Interviewer: The target is replication activator protein Pra: MAMTRIPVRILDTTIGIVGTLPEQRYVDMEKTQESKDRDTGERLFHVTVMLMEDGRAEMMRITVPESGLPNGLQIGSVVRPVDLFATPWARINNGNLSDGVAYRAKSLDLATPPAPAAQPAASTESKKAA

The starting binder is an antibody Fv: VH: EVQLVQSGAEVKKPGESLKISCKGSGYSPTNLIIGWVRQMPGKGLEWMGIIFVDYSFSRYSPSFQGQVTISADKSITTAYLQWSSLKASDTAMYYCARYFFFEGFQYWGQGTLVTVSS VL: DIVMTQTPLSSPVTLGQPASISCRSSQSLPQLIGKVPLSWLQQRPGQPPRLLIYDASNRFSGVPDRFSGSGAGTDFTLKISRVEAEDVGVYYCMQLQVMPFTFGGGTKVEIK

The predicted pose of the binder on its target:
């Protein structure tokens, strides 16, 4: 299996808001086999984050090793993913296609909430035909 | 249990400003997240935007970006929707609702009817 | 933006008979941590919307068990097993995966 790993650029203005508490990742549905980092042996966790950049946001499930989970992480925490990678995947099961993108970060760092961005008022240069 | 109480109905003229409110009661937890929804007369629901009240951090639907301002006062658990210059096409019912991740908008305000006419 | 398409637009139903409402998303709504970010709302005449179903199939507190939701991927269904007079209103699906959050166009349920 070739693992294509695509680094995801995080802009200085990118923020995440935590939507779920960390949940341990398992290999199997019965949760009998812990999913671990291949290189370090650390337990892996899922955290679902609303990742926001500019005027867009998307709910994203990010896998993070245990050492990458900050103390005091709670729903609503503002975070930034560090060293975020995307791995596209696809699977055919009984003729049905399943696909998605797996996201993994080295850590989710707690961040200072941004100052309220001044919402651009209606454009100072009207381009609208009246 | 949790209630969202909106300010009363408004009758306005084009060009006037307006700020309507949505106050949470029976509250107290952190992570108050309020969305605003427009319903034009006889039409469906339109998501306008959302505010994370604890951070005064808002995001807008592209259709409403630059058309309204969503703000909050954390100290009184109140979110606001504001127009600097109303248009007749702003005539609608406006709802606030509290967002919970994955569970959606569980609690809804009673609505604020805004009527804009000459 | 994810477009949510509801059918039918209007569903006249005889009291006590079932109703079925379809919602289709323009993009697959992934199952995240065992949850699908899709809600069903009910709006009775003259009232604000209220949550019926979240996570595609979970009834919200206080919702009668004659309401059920199902579906995955792009296709979702709300069923009312026995329509009662109080079920008259407009029903909306809503996706919560990607901002902007989007609603279906609504399905009016009325008594024939």
């Amino acid at each position: 299996m070739a693992m294509t790993r695509i680094p995801v650029r995080i802009l200085d203005t990118t923020i995440g808001i935590v939507g779920t508490l960390p949940e341990q990742r398992y290999v199997d549905m019965e949760k009998t086999q812990e999913s671990k980092d291949r290189d370090t042996g650390e337990r892996l966790f899922h955290v679902t984050v609303m990742l926001m950049e500019d005027g867009r946001a998307e709910m994203m499930r990010i896998t993070v090793p245990e050492s990458g989970l900050p103390n005091g992480l709670q729903i609503g925490s503002v975070v930034r993913p560090v060293d975020l990678f995307a791995t596209p995947w696809a699977r055919i099961n009984n003729g049905n296609l399943s696909d998605g993108v797996a996201y993994r970060a080295k850590s989710l760092d707690l961040a200072t909430p941004p100052a309220p961005a001044a919402q651009p008022a209606a454009s100072t240069e009207s381009k609208k035909a009246a | 249990e949790v209630q969202l109480v909106q300010s009363g109905a408004e009758v306005k003229k084009p060009g006037e400003s307006l700020k309507i409110s949505c106050k949470g009661s029976g509250y107290s937890p952190t992570n108050l997240i309020i969305g605003w929804v427009r319903q034009m007369p006889g039409k469906g629901l339109e998501w306008m935007g959302i505010i994370f009240v604890d951070y005064s951090f808002s995001r807008y639907s592209p259709s409403f970006q630059g058309q309204v301002t969503i703000s909050a006062d954390k100290s009184i658990t109140t979110a606001y929707l504001q127009w600097s210059s109303l248009k007749a096409s702003d005539t609608a019912m406006y709802y606030c609702a509290r967002y919970f991740f994955f569970e959606g908008f569980q609690y809804w305000g009673q609505g604020t009817l805004v009527t804009v006419s000459s | 933006d994810i477009v949510m398409t509801q059918t039918p637009l209007s569903s006249p139903v005889t009291l006590g008979q079932p109703a079925s409402i379809s919602c289709r998303s323009s993009q697959s709504l992934p199952q995240l941590i065992g949850k699908v970010p899709l809600s069903w709302l009910q709006q009775r005449p003259g009232q604000p919307p209220r949550l019926l179903i979240y996570d595609a199939s979970n009834r919200f507190s206080g919702v009668p068990d004659r309401f059920s939701g199902s579906g995955a991927g792009t296709d979702f269904t709300l069923k009312i097993s026995r329509v009662e007079a109080e079920d008259v209103g407009v029903y909306y699906c809503m996706q919560l995966q990607v901002m902007p959050f989007t609603f279906g166009g609504g399905t009016k349920v009325e008594i024939k």

Where does it sit?

Designer: On a largely hydrophobic patch of target strands that includes I15, I17, M50, M52 and M59, with charged E58 and R61 and several loops nearby. All structures and binding outcomes here are computed predictions, not measurements. HC and LC mark the binder's heavy and light chains, each numbered sequentially.

Interviewer: How should HC F102V rank against the starting design, our incumbent?

Designer: Far below it, by prediction. HC F102, in CDR-H3, rests against target T20, T48 and M59, and with valine there is no reliable pose. The spot probably suits the size and shape of a phenyl ring.

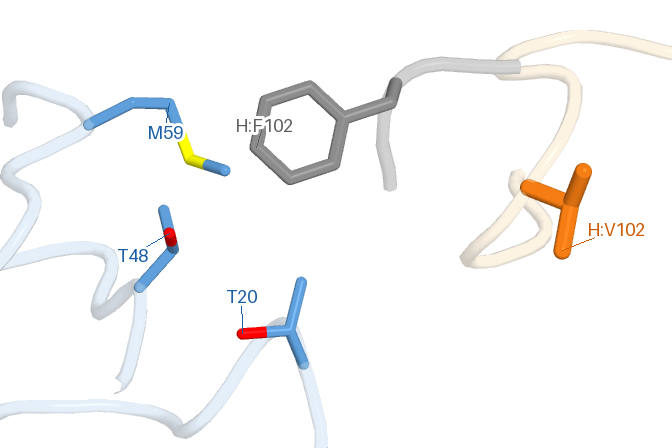
HC F102V is overlaid on the earlier pose near target T20, T48 and M59, with the old side chain gray, the new orange and target residues blue. In every panel, a dashed line is a polar contact in that particular model; the text follows the consensus of the predictions, so the two can differ.

Interviewer: Would you keep or drop HC Y99F+F101I?

Designer: Drop it; predicted binding suffers badly. In CDR-H3, HC Y99 touches target M50, while HC F101 covers target G19, M50 and M59. The variant gives up a hydroxyl and a ring and cannot be placed with confidence. Either change could be responsible.

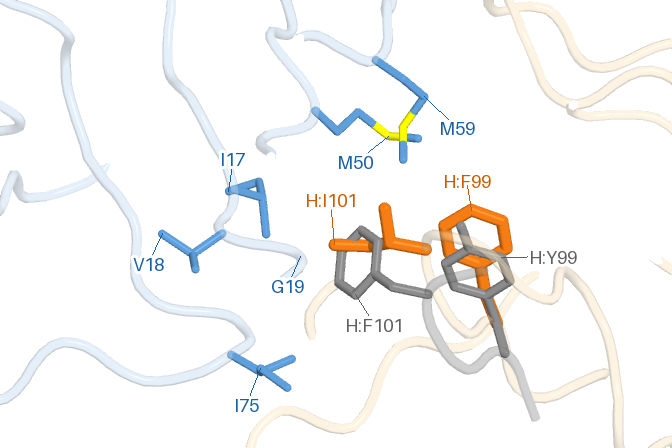
HC Y99F+F101I is shown with target I17, V18, G19, M50, M59 and I75.

Interviewer: Would you expect HC Y99L + LC L32V to help engagement?

Designer: No, it should hinder it severely. The ring that meets target M50 goes, and LC L32, a CDR-L1 residue grazing target M59 and R61, gets shorter. No dependable complex emerges, and the two effects cannot be separated.

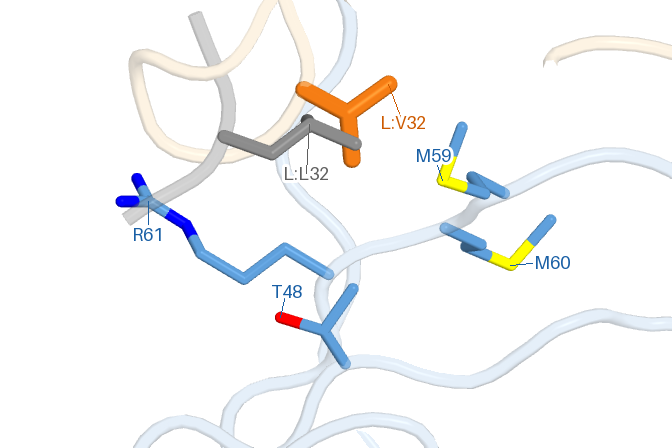
LC L32V is shown beside target T48, M59, M60 and R61.

Interviewer: After LC P100Y, does the binder bind more or less avidly?

Designer: Far less avidly, the prediction suggests. This CDR-L3 proline has no consistent target contact, so lost contacts don't explain why the pose becomes uncertain. Proline may hold the loop in shape, or tyrosine may be too bulky.

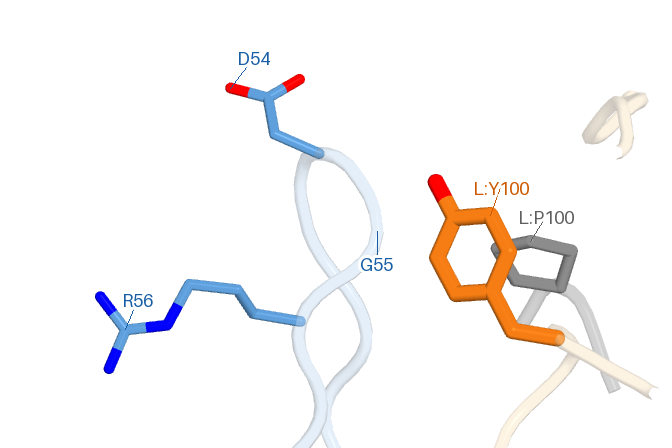
LC P100Y is shown with target D54, G55 and R56.

Interviewer: Rate HC P29V + LC Q97S: helps, hurts, or neutral?

Designer: Hurts greatly, as modelled, leaving no convincing pose. HC P29, in CDR-H1, makes no lasting contact. LC Q97, in CDR-L3, hydrogen-bonds to the backbone of target M59 through both its backbone and its side chain. Serine may be too short for the latter bond, but this trial doesn't isolate it.

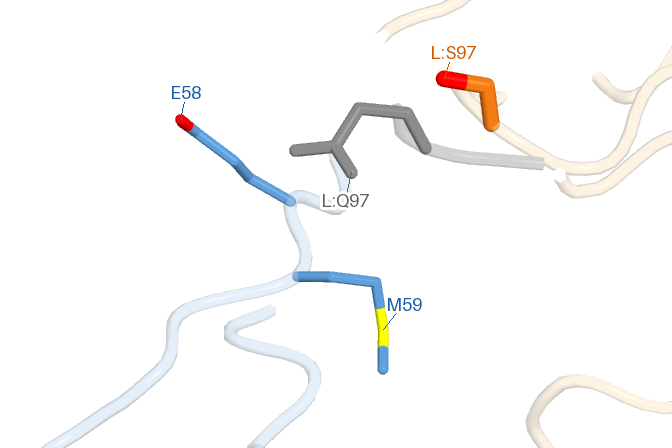
LC Q97S is shown beside target E58 and M59.

Interviewer: Where does HC F57M rank against the incumbent?

Designer: Above it in predicted binding, so it becomes the incumbent. In CDR-H2, phenylalanine lies against target I15, M52 and P114. Methionine keeps the first two and reaches target I17 in place of P114. Its flexible, nonpolar chain plausibly follows these hydrophobic strands better than a rigid ring.

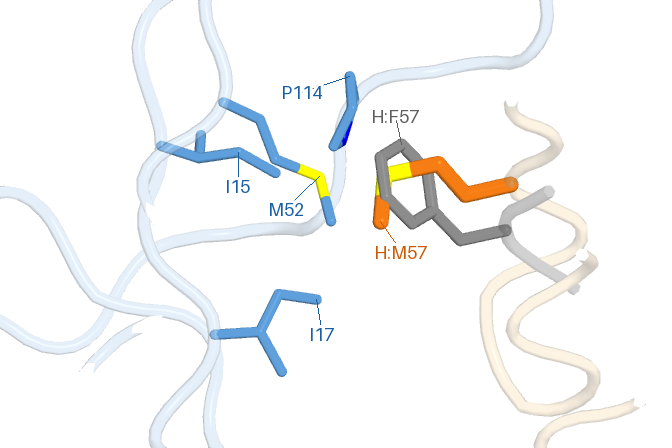
HC F57M is shown among target I15, I17, M52 and P114.

Interviewer: Keep or drop LC V98A?

Designer: Either way; predicted binding hardly shifts, and the incumbent stays. Both residues touch target E58 from CDR-L3, although LC M99 loses its contact with target M50. Valine's extra methyl groups seem to add little beside a charged residue.

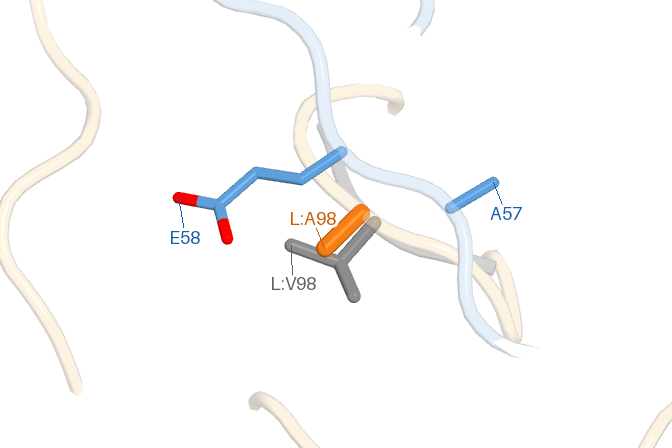
LC V98A is shown beside target A57 and E58.

Interviewer: Should HC F102S help the binder engage?

Designer: No, it is expected to hinder it greatly. Serine is small and polar, a poor substitute for a ring spanning target T20, T48 and M59, and the variant has no trustworthy pose.

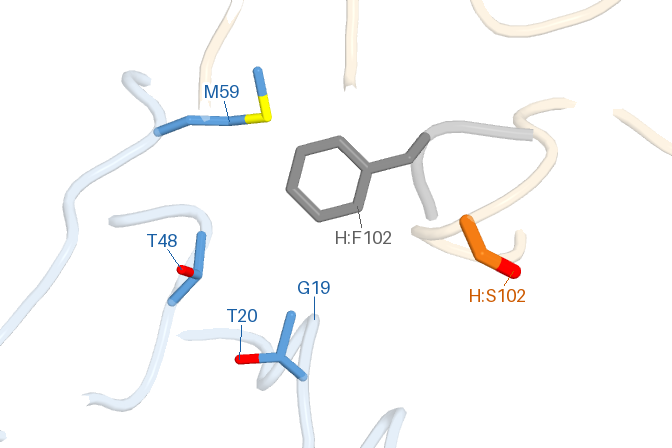
HC F102S is shown with target G19, T20, T48 and M59.

Interviewer: Is binding more or less avid after HC F102K?

Designer: Much less avid, by prediction, with no clear placement. Lysine has length, but it would bring a charge to the methionine and threonines that the ring covers, which is probably costly.

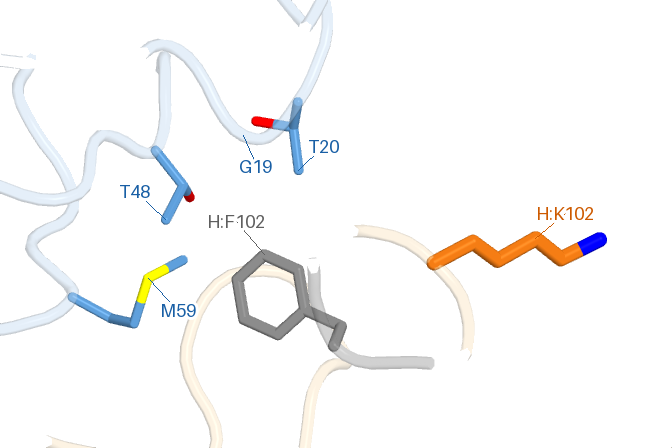
HC F102K is overlaid on the earlier pose near target G19, T20, T48 and M59.

Interviewer: How do you rate LC I33L?

Designer: It hurts predicted binding sharply. In the incumbent, this CDR-L1 isoleucine meets target E23, H46, V47 and R61, a mostly polar group. Leucine moves the branch point outward and may fit awkwardly there, though without a reliable pose that is conjecture.

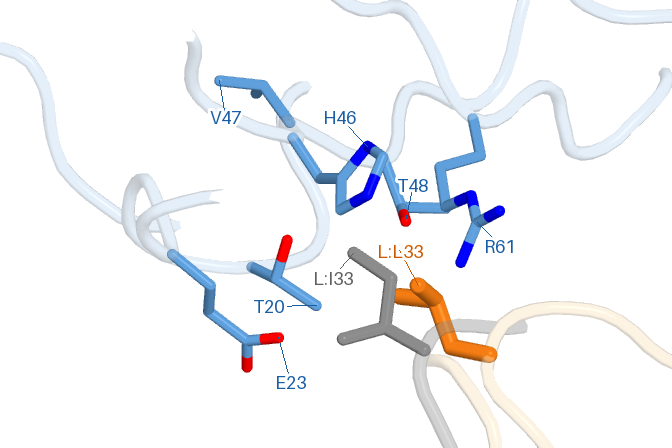
LC I33L is shown with target T20, E23, H46, V47, T48 and R61.

Interviewer: How should HC P29S + LC V98A be ranked?

Designer: Above the incumbent, as computed, so both changes carry forward with HC F57M. HC position 29 still has no steady contact, and LC A98 still touches target E58. Elsewhere, HC Y99 regains contact with target M50, while LC Q97 loses a hydrogen bond to target E58. Since LC V98A alone is neutral, the serine probably matters, by itself or with the alanine. It may let CDR-H1 settle differently.

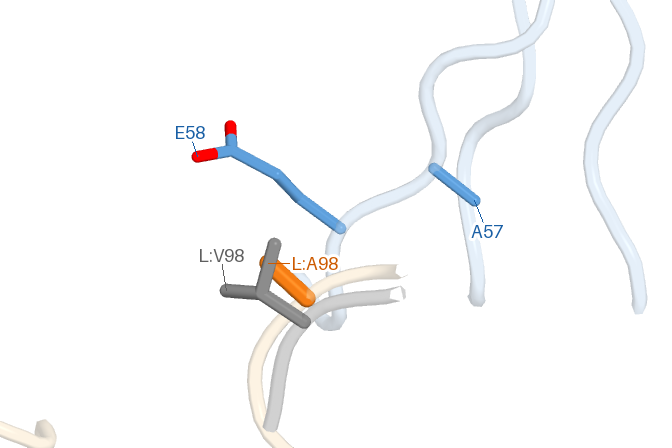
LC V98A is shown with target A57 and E58.

Interviewer: Would you keep HC F102Y?

Designer: Drop it; modelled binding suffers heavily. Tyrosine retains the ring that meets target T20, T48 and M59, yet no credible pose results. There may be neither room nor a hydrogen-bond partner for its hydroxyl.

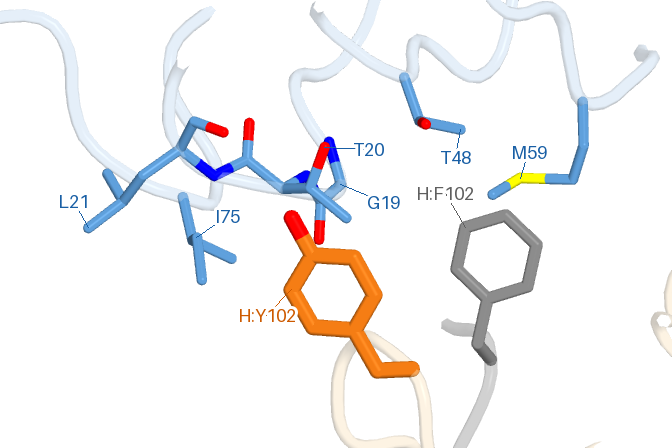
HC F102Y is overlaid on the earlier pose near target G19, T20, L21, T48, M59 and I75.

Interviewer: Would you expect HC F102S to help on this incumbent?

Designer: No, it should again hinder engagement severely. The pose is uncertain once more, so the changes adopted elsewhere apparently cannot make up for the ring's packing.

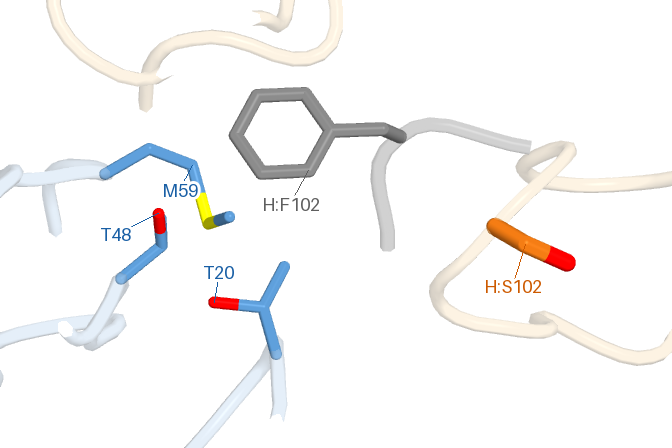
HC F102S is overlaid on the earlier pose near target T20, T48 and M59.

Interviewer: Does HC F102L bind more or less avidly?

Designer: Far less avidly, in the prediction. Leucine is hydrophobic but lacks the flat face that phenylalanine offers target T20, T48 and M59, and it yields no settled pose. Hydrophobicity alone seems insufficient.

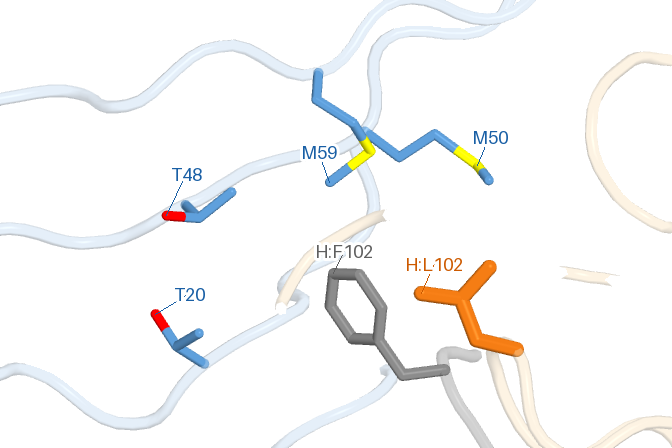
HC F102L is shown with target T20, T48, M50 and M59.

Interviewer: Does LC L32I+A98I help, hurt, or do neither?

Designer: It hurts predicted binding, so the incumbent stays. LC L32 lies against target T48, M59 and R61, whereas isoleucine reaches only M59. LC I98 keeps the contact with target E58, and LC Q97 regains its hydrogen bond there, but HC Y99 leaves target M50. Thinner packing at LC position 32 is a plausible cause, though neither change is isolated.

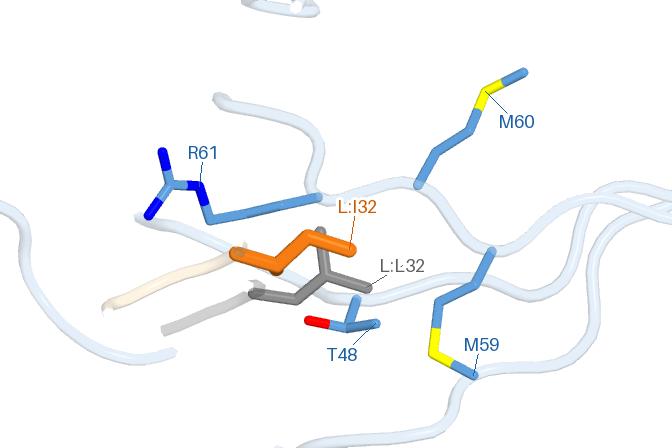
LC L32I is shown beside target T48, M59, M60 and R61.

Interviewer: Where would you rank LC I33G?

Designer: Above the incumbent in predicted binding, and it is kept. Isoleucine contacts target E23, H46 and R61, while glycine only brushes R61, and HC Y99 loses target M50 too. Lost contacts don't explain a gain. Considering the leucine result, I infer that hydrophobic bulk is awkward at this polar edge, or that glycine lets the loop relax.

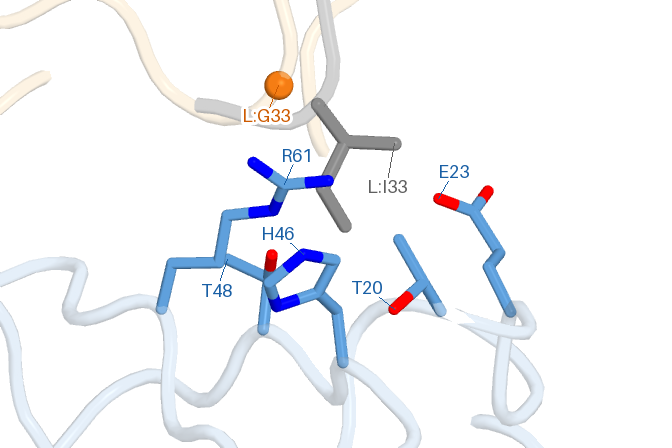
LC I33G is shown with target T20, E23, H46, T48 and R61.

Interviewer: Which design ranks best overall?

Designer: The one with HC P29S+F57M and LC I33G+V98A, which has a confidently modelled interface and is predicted to bind far better than the start: VH: EVQLVQSGAEVKKPGESLKISCKGSGYSSTNLIIGWVRQMPGKGLEWMGIIFVDYSMSRYSPSFQGQVTISADKSITTAYLQWSSLKASDTAMYYCARYFFFEGFQYWGQGTLVTVSS VL: DIVMTQTPLSSPVTLGQPASISCRSSQSLPQLGGKVPLSWLQQRPGQPPRLLIYDASNRFSGVPDRFSGSGAGTDFTLKISRVEAEDVGVYYCMQLQAMPFTFGGGTKVEIK

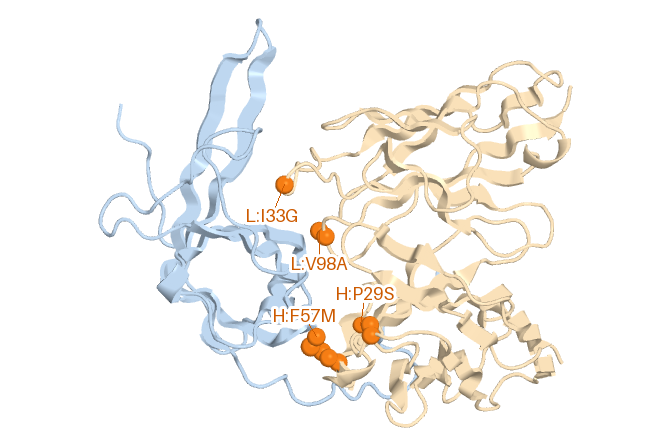
The whole final complex shows the target in pale blue and the binder in pale orange, with side chains that differ from the start as orange spheres.

Interviewer: What does this target want from a binder?

Designer: The predictions favor closely fitted nonpolar side chains over its methionine-rich strands. That means phenylalanine at HC 102 against target T20, T48 and M59, with HC F101 alongside on target I17, M59 and I75. HC F52 and a flexible methionine at HC 57 cover target I17 and M52, LC M99 and LC F101 cover target M50, and LC L32 meets target M59.

Hydrogen bonds to the target's backbone complete the interface: LC Q97 to M59, LC M99 to A57, HC N31 to I75 and HC Y55 to G76. Several of these positions are never varied, so their roles rest on the modelled structure. Small residues suit LC 33 and HC 29, and alanine suffices at LC 98.

Interviewer: And what should a design avoid?

Designer: The predictions disfavor every replacement tried for HC F102, even tyrosine, as well as leucine at LC 33 and tyrosine in place of LC P100. They also suggest caution at HC Y99, HC F101, LC L32 and LC Q97, although that evidence comes only from paired changes.